A greasy patch bordered by charges poses a chemical problem: a binder has to cover the nonpolar surface without stranding polar groups away from water. The site on this sterol carrier protein from Roseobacteraceae was of that kind, with aromatic and aliphatic side chains among acidic residues and glycine-containing loops. All structures, and every gain, loss or tie reported here, were computational estimates rather than measurements.

Target sequence: MTKPTLEEMTAEMRKRVGEDSGFGHTVKFNFGDDGVIFIDAKNVPHVVSNEDNDAETIVNIKFGDFCKISDGSKDPTEAFMAGRMTIDGNVDAGWKLGSIIGPDRA

Starting minibinder: SELDKEIERLAKELERRMKKLAKKKGIPEEEVEEIFENNLNIDSEDGGWGAVFVLNYLKKLMKDADPEEQEELFRLFRKFYRKWKERRRQ

Co-folded model of the target and the binder:
């Protein structure tokens, strides 16, 4: 129930993504003042870091909402409809994203 | 079941409207079909991320549509999504 730090959540995403997921894209979760989680799953080994790199897909969301989505307590679609999340870029991998970072990925 | 029939009806109407908008932009209707099938055939294991990308695509597709049409389409999507979630809980 304790909210993870950015570093803890980044380590969790690194575990979920693994070294070669087959995802084939780059994505950045932009938390504004709280930083970013950048995922390069286009190259092997995959990189998950807090460096503010460019990515094919950028998901803008507050860190707290991201954590709730990541543990399954918040629905990302409902967050999107409520204006709590925006997405920049156009990557046909949305359904794959949940399979590599969703709460059931561990 | 009646829930499954309602979901199918809403999905067909949503897809039909998205194809109409895609045609205006010169986008092949196969692209719409693929996005809809790929992102709405995903079980609960995706955490709901598939529907985010369908909705994001819909927003892009209707960017230049008038506000009344935009609102109608978002209402249709919300209705569809609520029914789809209801089935998953059953």

The 90-residue minibinder presented mainly its third helix to the site, flanked by the second and fourth. Each candidate was made from the best design so far, called the reference, and compared with it. Mutations always refer to the binder.

## Candidate 1: N56L

N56L, in the third helix, left predicted binding essentially unchanged. Asn56 had rested against the target's Phe80, and leucine also reached Ile87 and Val91. The extra nonpolar contact brought no evident benefit, so the starting design remained the reference.

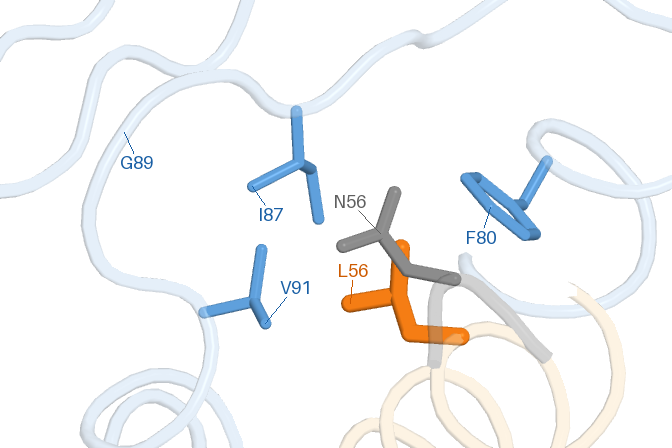
N56L near the target's Phe80, Ile87 and Val91, with the old side chain gray, the new one orange and target residues blue. These views use one predicted model apiece and draw its polar contacts as dashes; the discussion ignores those that don't recur across predictions.

## Candidate 2: D46R and K59L

Together, D46R and K59L were disfavored by the calculation. In the loop before the third helix, Asp46 had grazed the target's Trp95 and Gly98; arginine only brushed Gly98, Ser99 and Pro103. Within that helix, Leu59 kept the lysine's contact with the target's Phe80. These small changes did not explain the decline, and neither mutation was kept.

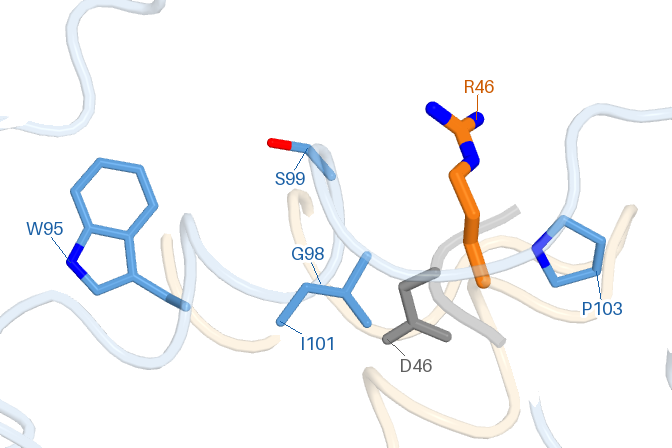
D46R near the target's Trp95, Gly98, Ser99 and Pro103.

## Candidate 3: A51L and F53A

The third-helix pair A51L and F53A was predicted to improve binding. Leu51, like alanine, lay against the target's Thr77. Phe53 had touched the target's Thr57, Ile87, Gly94 and Leu97, whereas alanine met only Val91. Removing the ring may have let the helix settle, or leucine may have covered Thr77 better. The pair became the reference.

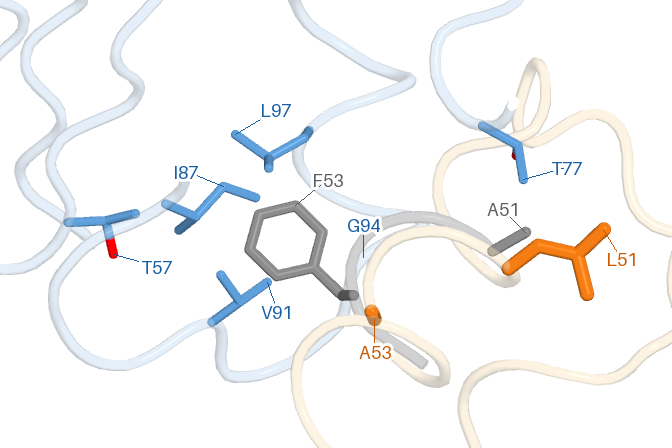
F53A and A51L with the target's Thr57, Thr77, Ile87, Val91, Gly94 and Leu97.

## Candidate 4: G48M and L55D

With G48M and L55D, both in the third helix, the modelled interaction got weaker. Met48 kept glycine's backbone hydrogen bond to the target's Thr77 and added contact with Pro76. Leu55 had covered the target's Phe80 and Met81, but aspartate reached only Phe80. Either crowding or a charge against nonpolar surface could have been responsible. Both were dropped.

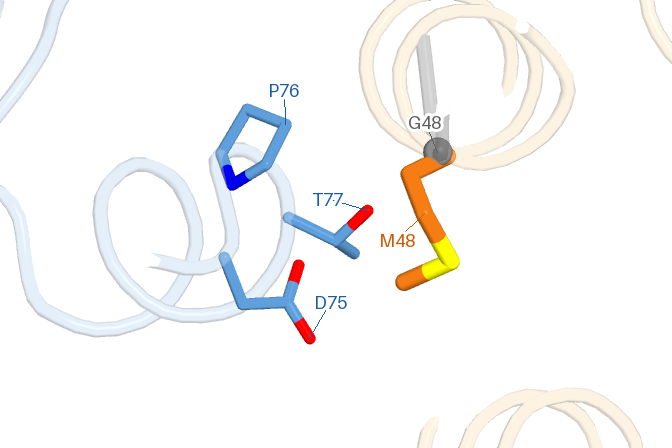
G48M beside the target's Asp75, Pro76 and Thr77.

## Candidate 5: D46F

The loop mutation D46F ranked better. Aspartate had leaned on the target's Trp95 alone, while phenylalanine spread across Trp95, Gly98, Ser99 and Pro103. A flat, nonpolar ring probably suited the surface that glycine left exposed between tryptophan and proline. The binder's Gly48 also gained a backbone hydrogen bond to the target's Asp104. This became the reference.

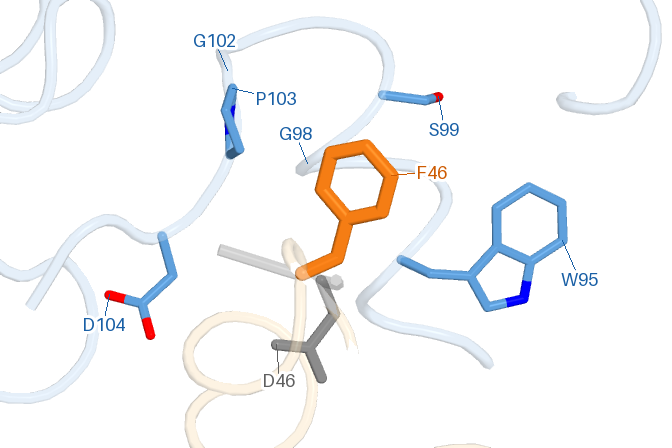
D46F with the target's Trp95, Gly98, Ser99 and Pro103.

## Candidate 6: K20R and V54I

Combining K20R in the first helix with V54I in the third gave a design expected to be a stronger binder. Neither position touched the target consistently, before or after, so the contacts offered no explanation. An effect on the binder's own fold was possible. Both were carried into the new reference.

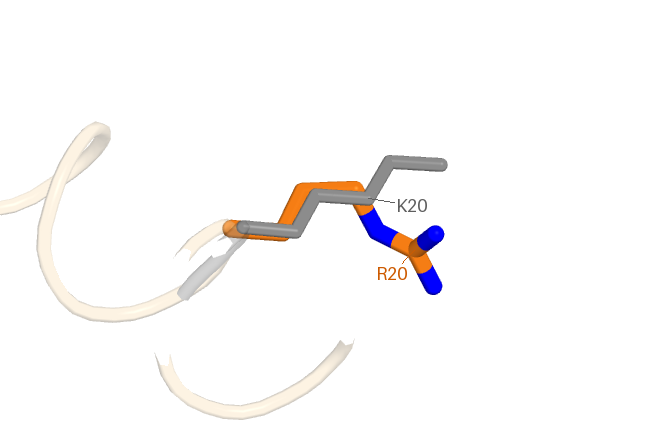
K20R, with no target residue close enough to be drawn.

## Candidate 7: R78L and K85H

R78L and K85H, in the fourth helix, were predicted to impair binding greatly. Leu78 preserved the arginine's contact with the target's Met81. Lys85 had formed a salt bridge with the target's Glu78, but the shorter, mostly neutral histidine merely skimmed Asp75 and Ala106. Losing positive charge beside this acidic edge was a plausible cause, and the pair was discarded.

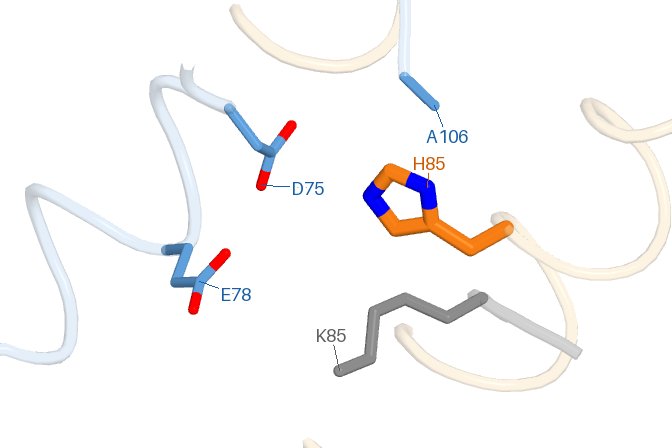
K85H near the target's Asp75, Glu78 and Ala106.

## Candidate 8: N56I and Y81L

The calculation strongly disfavored N56I with Y81L, and neither was retained. In the third helix, Ile56 exchanged the target's Phe80 for Ile87. In the fourth, Tyr81 had hydrogen-bonded to the target's Asp75 while lying against Thr77, Glu78 and Met81; leucine, with no ring or hydroxyl, kept only Thr77. The binder also shifted on the target, making blame hard to assign.

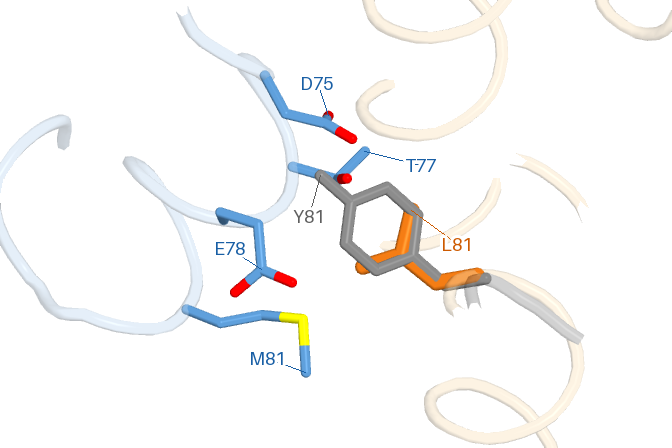
Y81L with the target's Asp75, Thr77, Glu78 and Met81, the old binder laid onto the new pose.

## Candidate 9: F46D and V52L

F46D and V52L together ranked far worse and were set aside. The loop aspartate made only glancing contact with the target's Gly98 and Gly102. In the third helix, Leu52 kept the target's Pro76 and Phe80, traded Met85 for Ile87 and gained a backbone hydrogen bond to Thr77. Given candidate 5, the missing ring probably contributed, leaving leucine's own effect unclear.

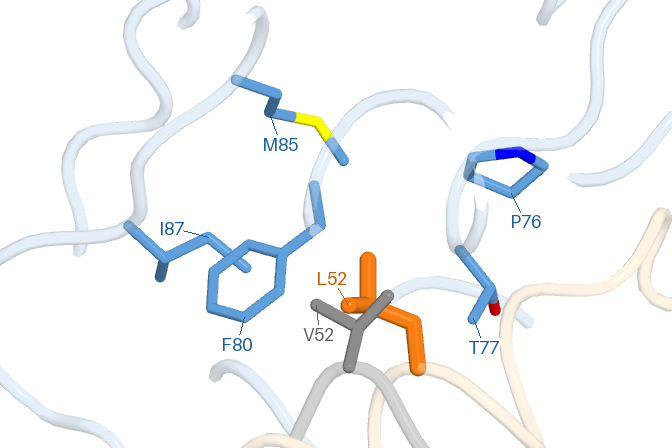
V52L among the target's Pro76, Thr77, Phe80, Met85 and Ile87.

## Candidate 10: F46T

F46T made the modelled interaction much weaker. Of the target surface that phenylalanine had covered, threonine reached only Gly98. The neighboring binder residues Glu45 and Gly47 also lost backbone hydrogen bonds to the target's Asp104, suggesting that the ring had helped seat the whole loop. Phe46 stayed.

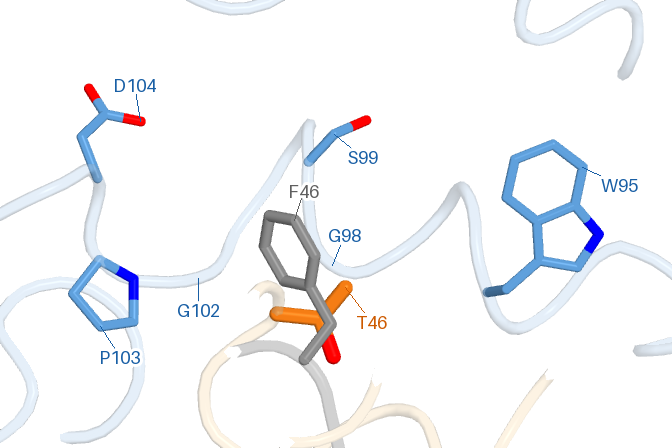
F46T near the target's Trp95, Gly98, Pro103 and Asp104.

## Candidate 11: Y81N

On its own, Y81N was predicted to impair binding. Asparagine hydrogen-bonded to the target's Glu78, but gave up tyrosine's bond to Asp75 and its packing on Thr77, Glu78 and Met81. A small polar group apparently could not replace a broad ring with a polar tip, so the reference stood.

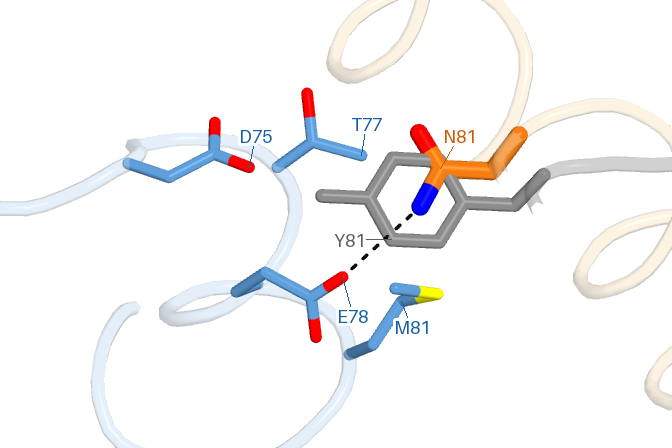
Y81N with the target's Asp75, Thr77, Glu78 and Met81.

## Candidate 12: F46H and L55M

The design with F46H and L55M was expected to be a much weaker binder and was not adopted. His46 touched the target's Gly98 and Ser99 and hydrogen-bonded to the Gly98 backbone, but lost Trp95 and Pro103. Met55 retained leucine's contacts with the target's Phe80 and Met81. The smaller, more polar ring was the likelier cause, though it was not tested alone.

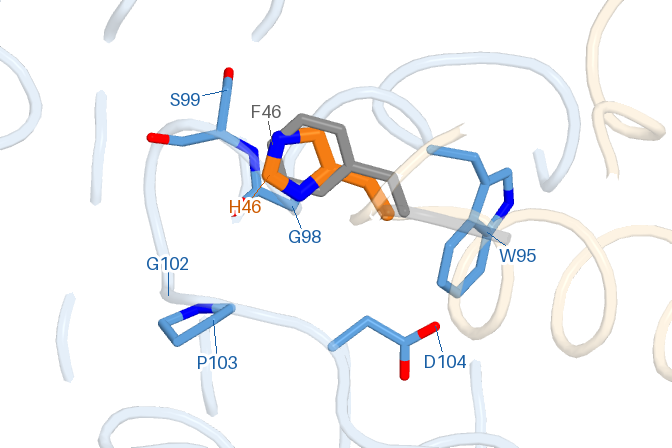
F46H near the target's Trp95, Gly98, Ser99 and Pro103.

## Candidate 13: G48I

G48I, near the start of the third helix, ranked worse. Isoleucine pressed against the target's Asp75, Pro76, Thr77 and Asp104, yet lost glycine's backbone hydrogen bond to Asp104, and the binder's Leu51 left the target's Thr77. As may have happened with methionine, bulk seemed to hinder a close approach. Glycine was retained.

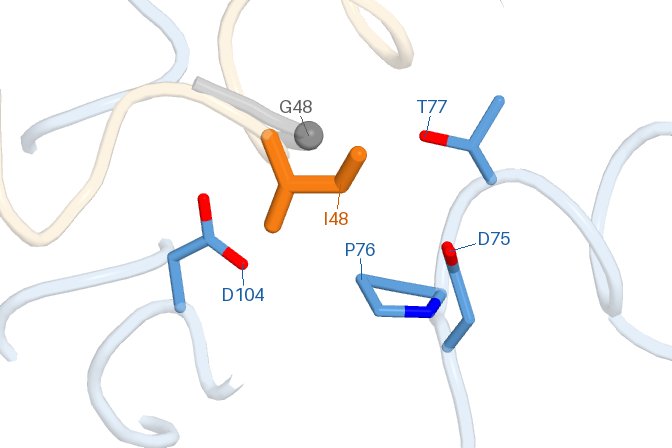
G48I among the target's Asp75, Pro76, Thr77 and Asp104.

## Candidate 14: N38V

In the second helix, N38V was heavily disfavored by the calculation. Asparagine had only just reached the target's Asp92, whereas valine packed against Trp95. Next door, however, the binder's Asn39 lost its hydrogen bonds to the backbone of the target's Asp92 and Gly94. Those may have been worth more than the new nonpolar contact, and Asn38 stayed.

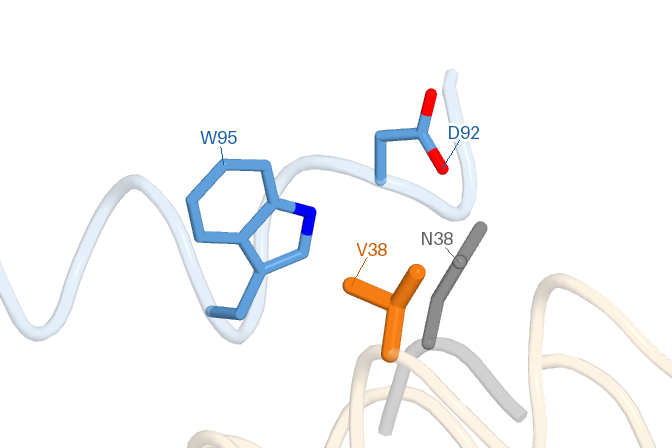
N38V beside the target's Asp92 and Trp95.

## Candidate 15: L51E

With L51E, the modelled interaction got far weaker. Leucine had rested on the target's Thr77, which glutamate hardly reached, and the binder's Glu45 and Phe46 both lost the target's Pro103. A carboxylate was probably a poor substitute for nonpolar cover near the target's acidic edge. The reference kept Leu51.

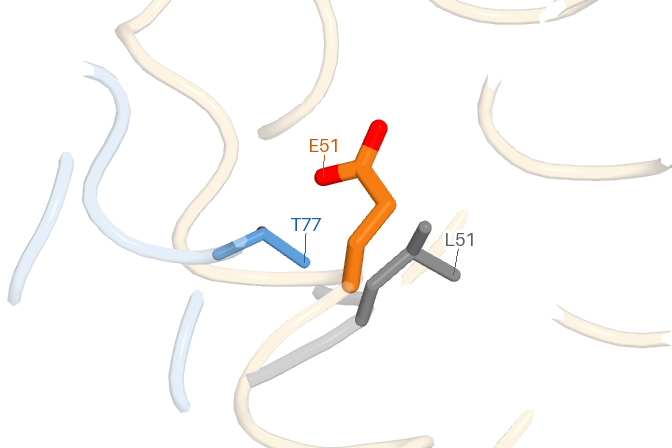
L51E next to the target's Thr77.

## Candidate 16: F46D and A53F

Restoring two starting residues, F46D and A53F, was predicted to impair binding severely, so neither was kept. Asp46 held only the target's Gly98, while Phe53 exchanged alanine's contact with the target's Val91 for Ile87, Gly94 and Leu97. The ring at 53 evidently did not compensate for losing the one at 46, although its separate effect remained unknown.

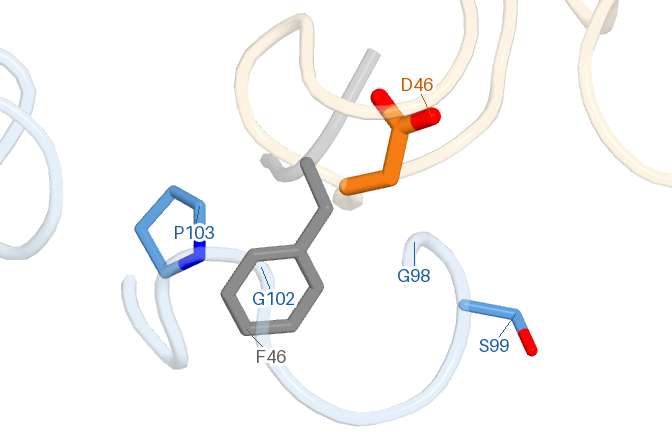
F46D near the target's Gly98, Ser99, Gly102 and Pro103, the old binder laid onto the new pose.

## Candidate 17: W49V and R89M

W49V with R89M ranked far worse and was discarded; the calculation could not place this binder reliably. In the third helix, Trp49 had nestled among the target's Ile69, Pro76, Met85, Gly94, Leu97, Gly98 and Ile101, hydrogen-bonding to the Gly102 backbone. Arg89, in the fourth helix, had made no lasting contact. Shrinking the tryptophan probably removed the main anchor, though the pairing prevented certainty.

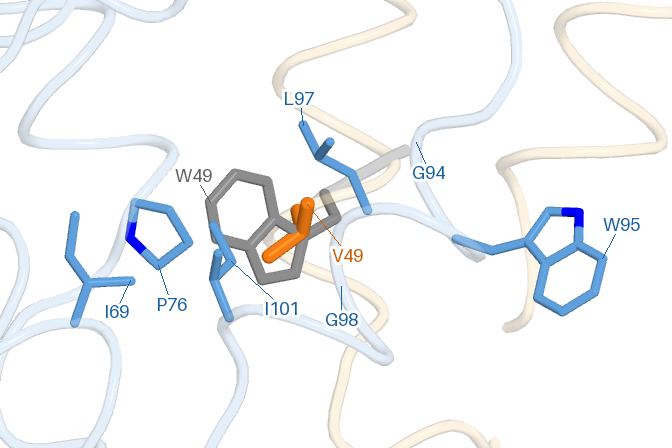
W49V with the target's Ile69, Pro76, Leu97, Gly98 and Ile101.

## Candidate 18: A53R

A53R was expected to give a far weaker binder. In place of alanine's contact with the target's Val91, arginine packed on Asp92 and Trp95 and formed a salt bridge with Asp92. Meanwhile, the binder's Asn39 lost its bonds to the target's backbone, perhaps displaced by the long side chain. Alanine remained.

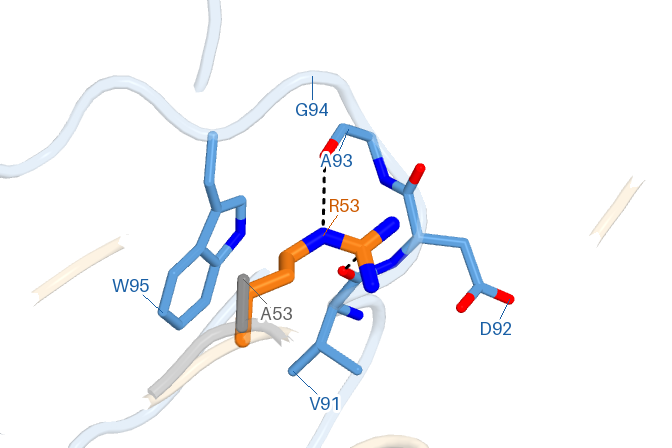
A53R near the target's Val91, Asp92 and Trp95.

## What the target wanted

The best design was candidate 6, carrying K20R, D46F, A51L, F53A and V54I. It ranked far better than the start, and its interface was predicted with confidence.

Final sequence: SELDKEIERLAKELERRMKRLAKKKGIPEEEVEEIFENNLNIDSEFGGWGLVAILNYLKKLMKDADPEEQEELFRLFRKFYRKWKERRRQ

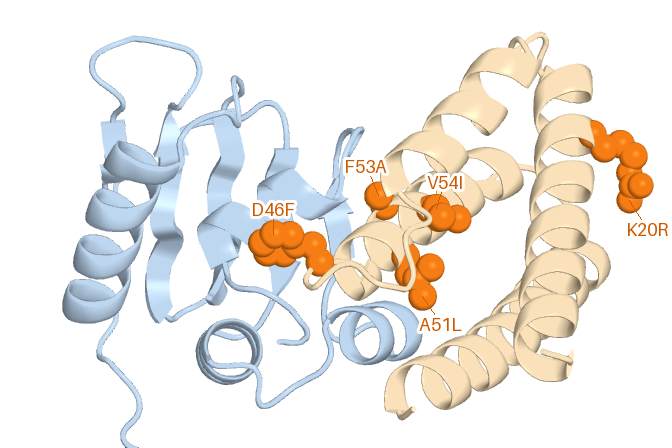
The final complex, with the target pale blue, the binder pale orange and side chains that differ from the start as orange spheres.

At the center, the predictions favored binder Trp49 in the nonpolar pocket and Phe46 lying across the target's Trp95, Gly98, Ser99 and Pro103. The third helix fared best with glycine at 48, nonpolar leucine at 51 and probably a small residue at 53, while its Val52 and Leu55 covered the target's Phe80.

Around the rim, the predictions favored binder Tyr81, with both its ring and its hydroxyl, and probably a positive residue at 85 facing the target's Glu78. They also favored keeping Asn38, along with the hydrogen bonds from Asn39 and residues 45 to 48 to the target. The changes to avoid, by these calculations, were polar or charged residues at 46, bulk at 48, glutamate at 51, arginine at 53, and new contacts bought at the cost of that hydrogen-bond network.